Client: My target is a nuclear transport factor 2 family protein from an Actinomycetes bacterium: MATTEAATAREAITATVQQYIDGASSGDAAKLKDAFHPDAWMFGSVGGQRMDMPITQMIDLVVEQPLGSGGAYEARITSIEQEGDAATVRLEETGAWGSVSFVDFFSLAQIDGSWKIVGKTFVHTGGELPGT

My starting nanobody is: QVKLEESGGGLVQAGRSLRLSCAASEHLLNISAMGWFRQAPGKERESVAVILILAGITSYADSVKGRFTISRDNAKKTLYLQMNSLKPEDTAVYYCAARRSVRSDSYSWGQGTQVTVSS

Computed backbone of the complex, before any changes:
Amino acid sequence: MATTEAATAREAITATVQQYIDGASSGDAAKLKDAFHPDAWMFGSVGGQRMDMPITQMIDLVVEQPLGSGGAYEARITSIEQEGDAATVRLEETGAWGSVSFVDFFSLAQIDGSWKIVGKTFVHTGGELPGT
Amino acid sequence: QVKLEESGGGLVQAGRSLRLSCAASEHLLNISAMGWFRQAPGKERESVAVILILAGITSYADSVKGRFTISRDNAKKTLYLQMNSLKPEDTAVYYCAARRSVRSDSYSWGQGTQVTVSS
Repeated sequence: MATTEAATAREAITATVQQYIDGASSGDAAKLKDAFHPDAWMFGSVGGQRMDMPITQMIDLVVEQPLGSGGAYEARITSIEQEGDAATVRLEETGAWGSVSFVDFFSLAQIDGSWKIVGKTFVHTGGELPGT
Repeated sequence: QVKLEESGGGLVQAGRSLRLSCAASEHLLNISAMGWFRQAPGKERESVAVILILAGITSYADSVKGRFTISRDNAKKTLYLQMNSLKPEDTAVYYCAARRSVRSDSYSWGQGTQVTVSS
């Protein structure tokens, strides 16, 4: 088990990623902005198509089209690696827009006393977009 | 700006069907929403059907609910409008429209395709 300081950091990192999970599920812009550094970027693909954009654009899309809109969205942190003021998190998402699955890799930094996601990479691992 | 080109319009008898197509110049996942709008002579342009590309959420004008269906084929970069049980009041120029972002104040528009429904 990590030291008390590392355990506290792990809890704070988890809380930041939980803000993403909750914000993405409901389309809550304030939670998403709390989770991400404003200069963060997302890189990944859906169905083989690139979705590489500033996080502010991702937030706009998710607010209009919440991942939880199909009623089946779930997410699970599968790993956290942390060293000092830097971290990475692996997140599994299922049921996005009802049936789409992703794996996300977050890069985080502690900036001015709070943990922020500064980068998101992701891959589409299952399911098809609805209405196609 | 995404380029849009409509097709499938024409003259049709009331009660019959038409399917409109809209070819986009880029893959649809770069687009947050697409839709069909129409303008009859002497009237303002009105929304007919809109689809949110990721979530697949659709909305329809009350006058077309149950008769019209919006759909798309991402691989073909194409948006569709299936128009069933057509009525003379559906006569209009139909426009395909797309916006890249929720924050965009402007849609990209096609040139339009005429649909004329005769009794």

How does it sit on the target?

Consultant: Every structure and binding outcome here is a computational prediction, and none comes from an assay. Numbering runs sequentially along each chain.

In the binder's CDR2, Leu54 nestles against the target's hydrophobic Met51, Leu61, Trp97 and Leu129. The backbones of binder Leu54 and Ala55 hydrogen-bond to target Gln65, while binder Leu52 lies against target Glu64 and Gln65. In CDR1, Leu29 meets target Val46, Gln49 and Leu129. In CDR3, Arg99 and Arg103 form salt bridges with target Glu64 and Asp60, respectively.

Client: Assume L54Q+R99Y is introduced. Is binding predicted to drop?

Consultant: Yes, it is predicted to drop sharply. No reliable pose emerges, so the new contacts are unknown. Binder Gln54 brings a polar amide where leucine meets a hydrophobic patch, and Tyr99 lacks the charge to pair with target Glu64. Either could be responsible.

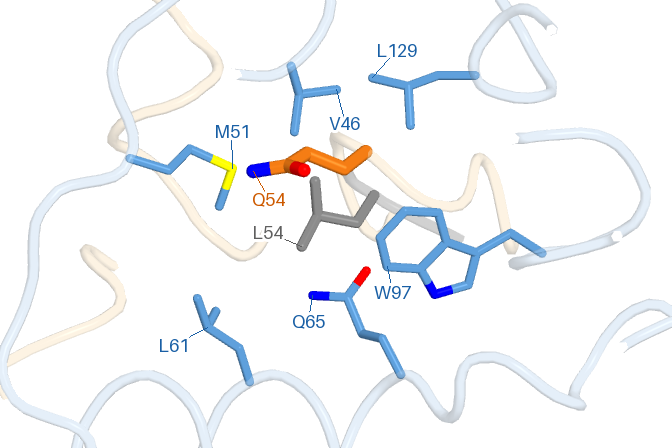
L54Q overlaid on the earlier pose near target Met51, Leu61 and Trp97, with the old side chain gray, the new one orange and target residues blue. Throughout, dashed lines are the polar contacts of just the one model drawn; only those that persist from model to model count as bonds in the text.

Client: What is your verdict on I31L+R103S: a help, a hindrance, or neither?

Consultant: A predicted help, and this design becomes the running best. Binder position 31 has no lasting contact before or after. Binder Arg103 pairs with target Asp60 but also sits near the positive Lys33, whereas serine engages neither. Relief of repulsion may outweigh the lost salt bridge, though neither mutation is tested alone.

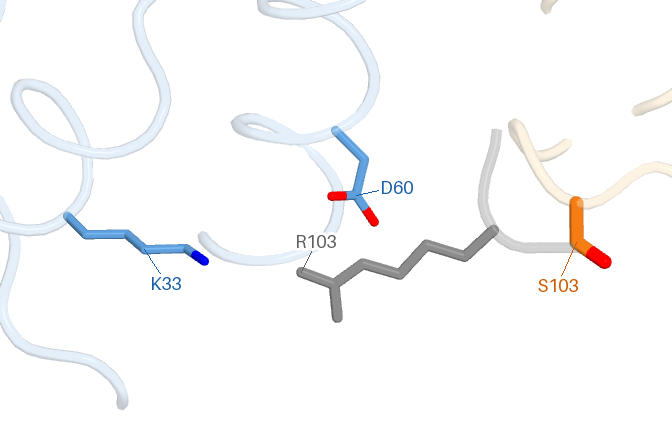
R103S beside target Lys33 and Asp60.

Client: Does L29F+A55P leave binding intact?

Consultant: No, predicted binding is badly impaired, with no dependable pose. In the running best, Leu29 touches target Gln49 and Leu129, and the Ala55 backbone bonds to target Gln65. Proline removes a backbone NH and restricts the loop, which could disrupt that bond. The bulkier phenylalanine may also contribute.

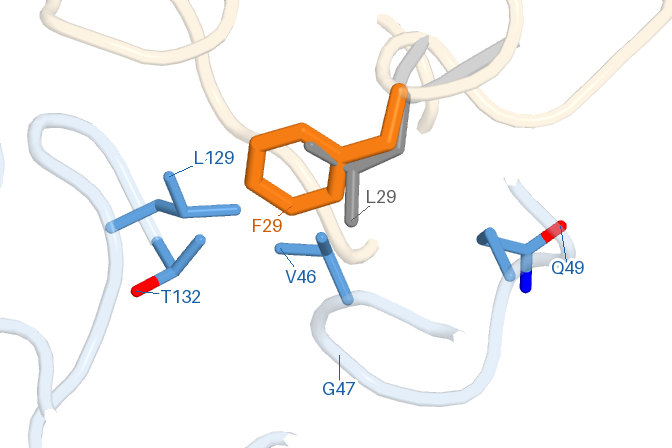
L29F overlaid on the earlier pose near target Val46, Gln49 and Leu129.

Client: Does L54G impair binding?

Consultant: Yes, severely in the prediction, and the binder can no longer be placed with confidence. Glycine removes the side chain resting on target Met51 and Trp97 and makes the backbone more flexible. As a lone mutation, it suggests that binder Leu54 is a hydrophobic anchor.

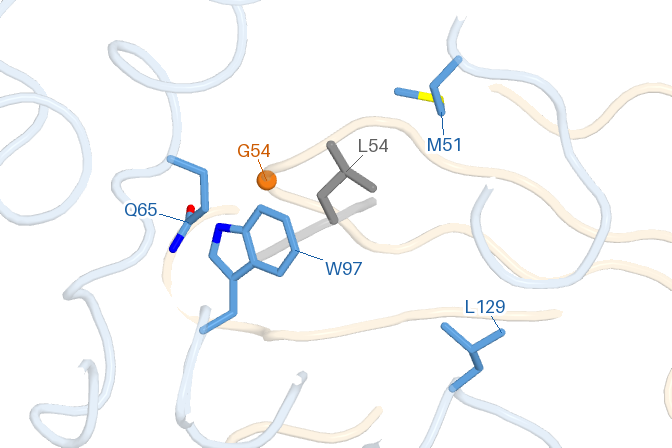
L54G beside target Met51, Gln65 and Trp97.

Client: Predict the direction in which L52W shifts affinity.

Consultant: Downward; computed affinity drops a long way. Like leucine, the tryptophan lies against target Glu64 and Gln65, and it adds a hydrogen bond to Glu64. Binder His27 and Ser32 gain hydrogen bonds too, so the contacts don't explain the loss. The large ring may be hard to accommodate beside these polar residues.

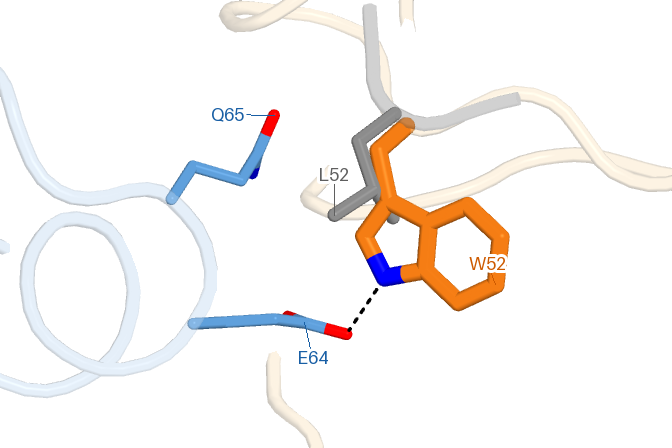
L52W beside target Glu64 and Gln65.

Client: Suppose I57V goes in. Is binding predicted to fall?

Consultant: Yes, it is predicted to fall. Binder Ile57 only grazes target Ser69, and the shorter valine has no persistent contact. Elsewhere, binder Leu29 trades target Leu129 for Val46 and Met51, while binder His27 and Leu52 lose packing. The effect may therefore be indirect.

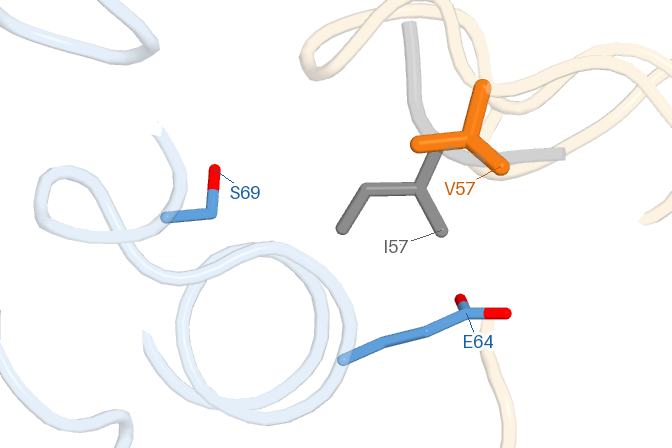
I57V near target Glu64 and Ser69.

Client: Is I57Q+R99Y a help, a hindrance, or neither?

Consultant: A hindrance to predicted binding. Binder Gln57 finds no steady partner, and Tyr99 merely brushes target Glu64, where arginine makes a salt bridge. Losing that charge pair is a plausible cost, but the surrounding contacts rearrange much as with I57V, so position 57 may share the blame.

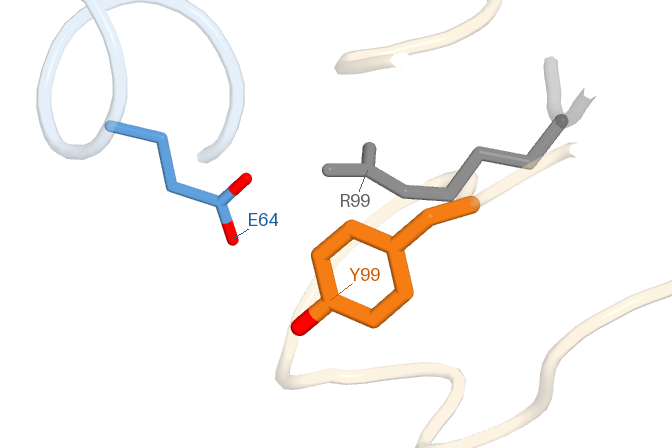
R99Y beside target Glu64.

Client: Does binding stay intact with L54W+R99L?

Consultant: No, it is predicted to weaken greatly. Binder Trp54 keeps target Met51 and Trp97 and adds packing against Leu61 and Gln65. However, binder Leu99 gives up the salt bridge to target Glu64, and binder Ala55 comes away from target Trp97. The lost charge, the added bulk or both could be at fault.

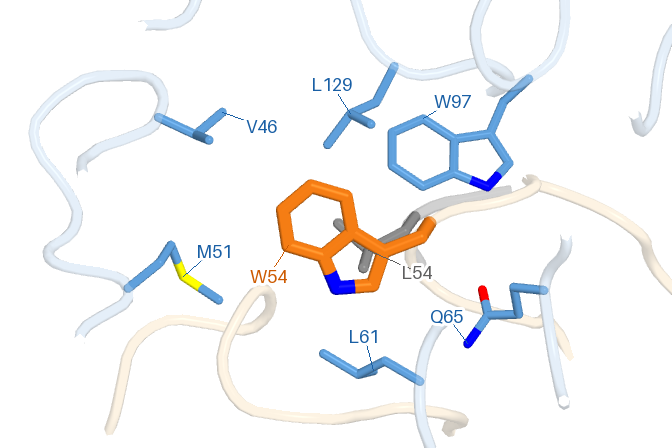
L54W among target Met51, Leu61, Gln65 and Trp97.

Client: Does I53Y+R99K impair binding?

Consultant: Yes, modelled binding suffers heavily, and no trustworthy pose remains. Binder Ile53 hardly reaches target Gln65, but a tyrosine there might disturb the loop carrying Leu54. Binder Lys99 keeps the positive charge, though with less reach and fewer hydrogen-bond donors for target Glu64. The two effects can't be separated.

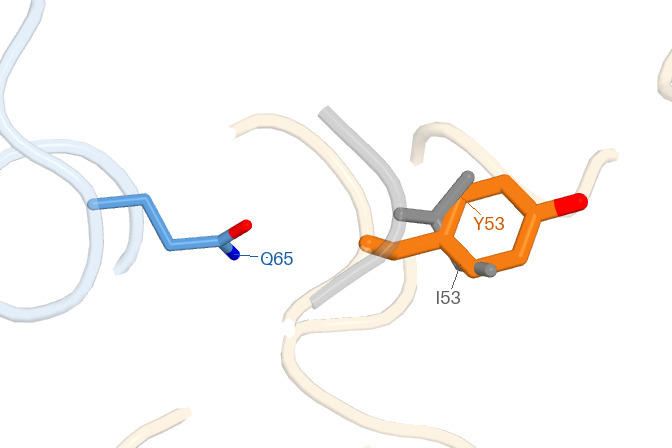
I53Y near target Gln65.

Client: Which way does L29Y shift affinity?

Consultant: Downward; affinity is expected to drop. Tyrosine retains leucine's contacts with target Gln49 and Leu129 and also reaches Val46 and Gly47. That wider contact doesn't account for the decline, although partly burying a polar hydroxyl could carry a cost.

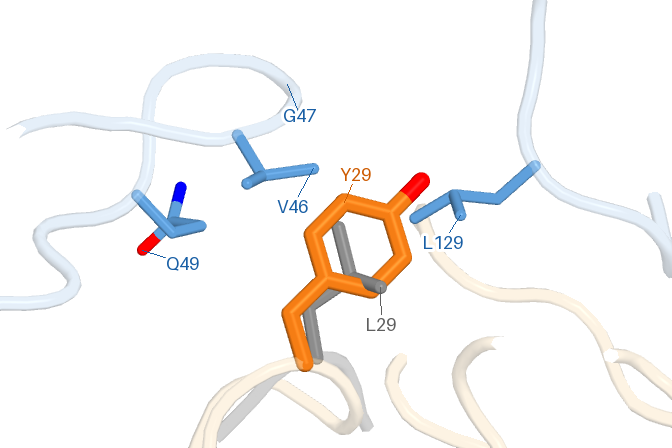
L29Y beside target Val46, Gly47, Gln49 and Leu129.

Client: Assume S32D+R99K is introduced. Is binding predicted to drop?

Consultant: Yes, it is predicted to drop steeply, leaving the pose uncertain. Binder Ser32 has a backbone hydrogen bond with target Gln65, so aspartate would put a negative charge near the neighboring Glu64. Lysine may also hold that glutamate less well. Both designs containing R99K fare very poorly, but neither isolates it.

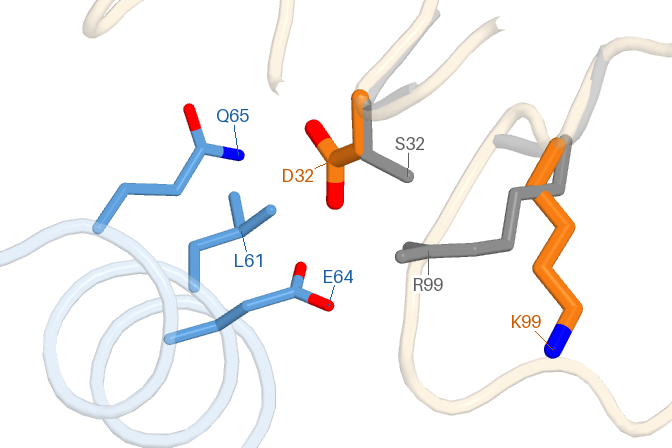
S32D+R99K overlaid on the earlier pose near target Leu61, Glu64 and Gln65.

Client: Could you give me your verdict on V102K?

Consultant: It helps predicted binding, and joins I31L+R103S in the running best. Valine touches target Asp60 and Glu64, while lysine rests against Glu64 alone. No new salt bridge appears, but a positive side chain plausibly suits this acidic stretch of helix. Binder Leu29 also regains target Val46, and binder Leu54 regains target Leu61.

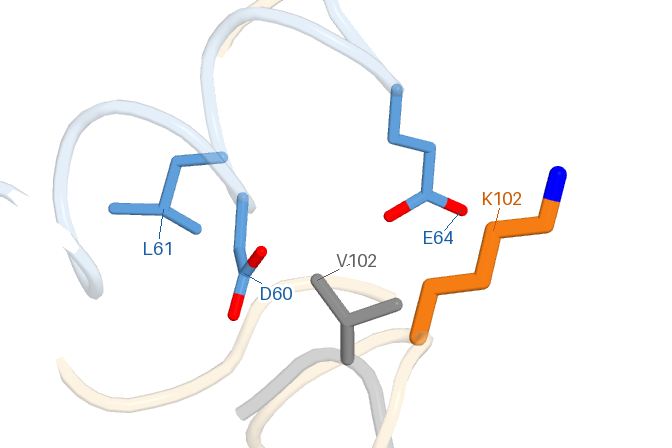
V102K beside target Asp60, Leu61 and Glu64.

Client: Does R100Y+S101G leave binding intact?

Consultant: Yes, predicted binding is essentially untouched. Neither original residue holds a steady contact. Binder Tyr100 now skims target Gln57 and Leu61, and binder Gly101 skims target Asp60 and Glu64. New CDR1 hydrogen bonds may offset packing lost elsewhere. The pair is not carried forward.

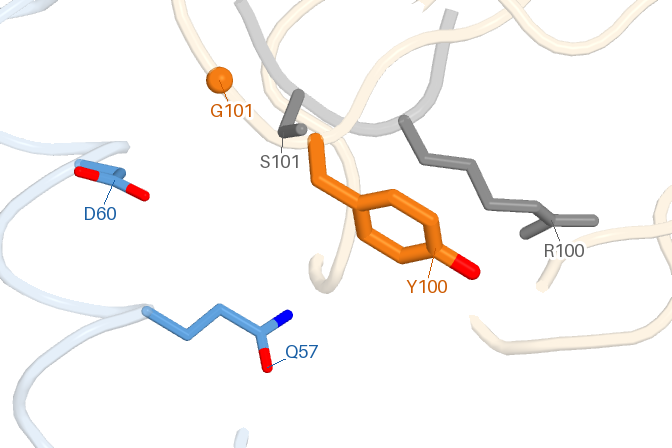
R100Y+S101G near target Gln57 and Asp60.

Client: Does S32T+L52G impair binding?

Consultant: No, it improves predicted binding, giving a new running best. Binder Gly52 gives up leucine's packing against target Glu64 and Gln65, and the pose shifts. In place of serine's backbone bond with target Gln65, binder Thr32 sits against target Asp60, Leu61 and Glu64 and hydrogen-bonds to Glu64.

Binder Ala33 also reaches that glutamate, while binder Leu29 leaves target Val46 and Leu129 for Leu61 and a backbone bond with Gln57. Removing bulk may let CDR1 settle onto the helix, where threonine offers both a methyl group and a hydroxyl.

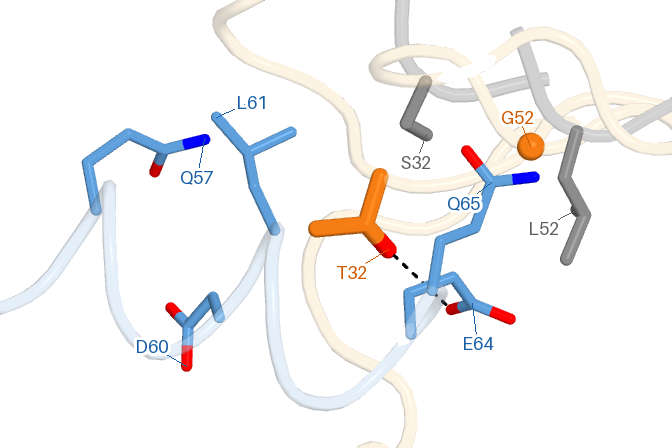
S32T+L52G beside target Asp60, Leu61, Glu64 and Gln65.

Client: In which direction does S101G alone move affinity?

Consultant: Downward, and by a large predicted margin. Binder Ser101 has only glancing contact with target Asp60 and Glu64, and glycine keeps just the former. Yet target Glu64 loses its hydrogen bond with binder Thr32 and its packing with Ala33 and Lys102. Serine may support the loop shape this pose needs. The earlier neutral result involves a different pose and an accompanying R100Y.

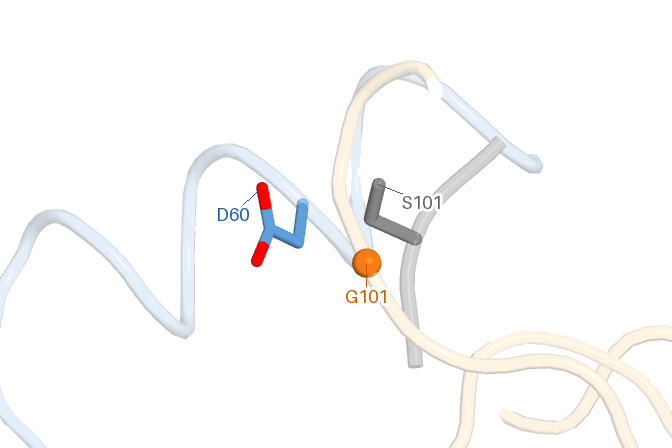
S101G near target Asp60.

Client: Suppose G52L restores the leucine. Is binding predicted to drop?

Consultant: Yes, it is predicted to drop. Leucine again lies on target Glu64 and Gln65, and the pose shifts. Binder Thr32 loses target Asp60, and binder Leu29 returns from target Gln57 and Leu61 to Leu129. This isolates a benefit of Gly52 when Thr32 is present, probably from the room it leaves.

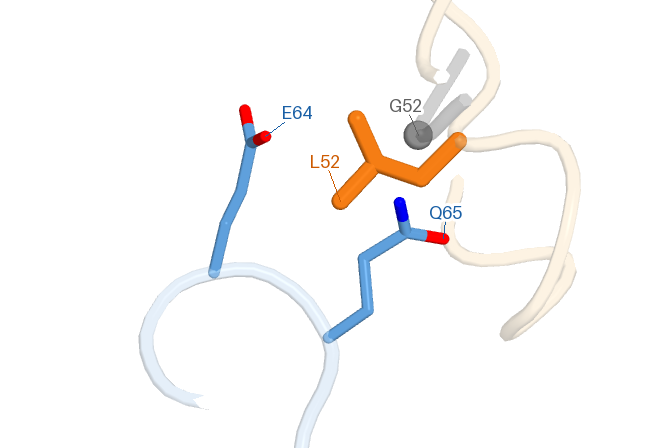
G52L beside target Glu64 and Gln65.

Client: And S101G+D105G: a help, a hindrance, or neither?

Consultant: A predicted hindrance. Binder position 101 stays in faint contact with target Asp60 and Glu64, and binder position 105 has no stable contact either way. Binder Leu54 even gains target Val62, so the contacts offer little explanation. The glycines may loosen CDR3, although the loss is smaller than with S101G alone.

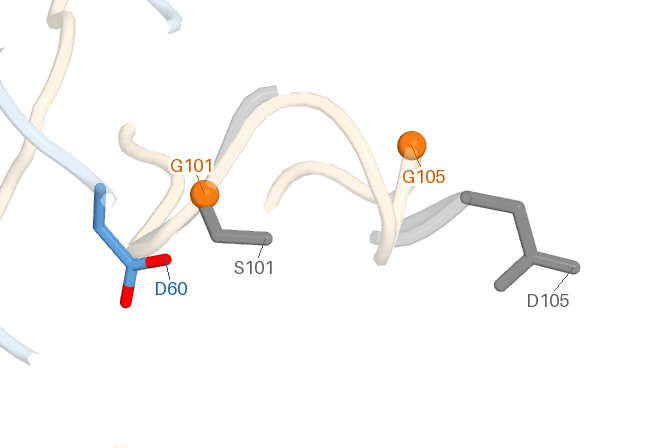
S101G+D105G near target Asp60.

Client: Which design is best overall?

Consultant: The one carrying I31L+S32T+L52G+V102K+R103S, which has a confidently modelled interface and is predicted to bind far better than the start. Its sequence is: QVKLEESGGGLVQAGRSLRLSCAASEHLLNLTAMGWFRQAPGKERESVAVIGILAGITSYADSVKGRFTISRDNAKKTLYLQMNSLKPEDTAVYYCAARRSKSSDSYSWGQGTQVTVSS

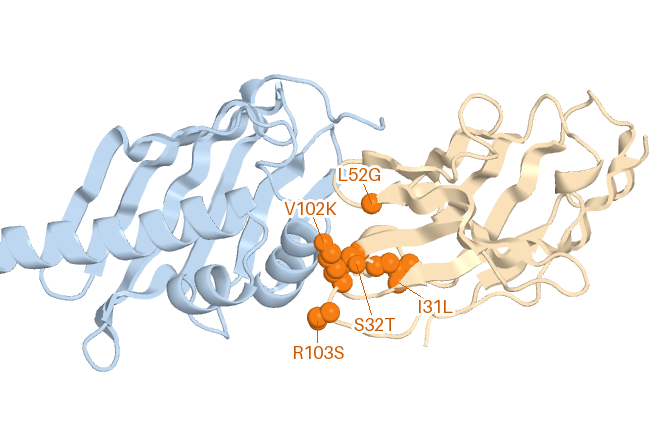
The final complex, with the target pale blue, the binder pale orange and side chains that differ from the start as orange spheres.

Client: What does this target want from a binder?

Consultant: The predictions favor a hydrophobic anchor beside a well-engaged acidic helix. Binder Leu54 supplies the anchor against target Met51, Leu61 and Trp97. The binder backbone from Leu54 through Ile57 hydrogen-bonds to target Gln65, and Ile57 now also rests on target Trp97 and Pro130.

On the helix, target Glu64 is the focus, meeting the binder's small polar Thr32, its Ala33, and its positive Arg99 and Lys102. The favored arrangement also has glycine at binder position 52, leucine at 29 and serine at 101.

The predictions discourage stripping the side chain from binder position 54, placing bulk at 52, shortening Ile57, and using tyrosine at 29 or, in this pose, glycine at 101. Paired mutations more tentatively warn against replacing Arg99, or having aspartate at 32, proline at 55 or a positive charge near target Lys33. Extra contacts alone are a poor guide, since larger aromatic residues repeatedly touch more of this target in designs predicted to bind it less well.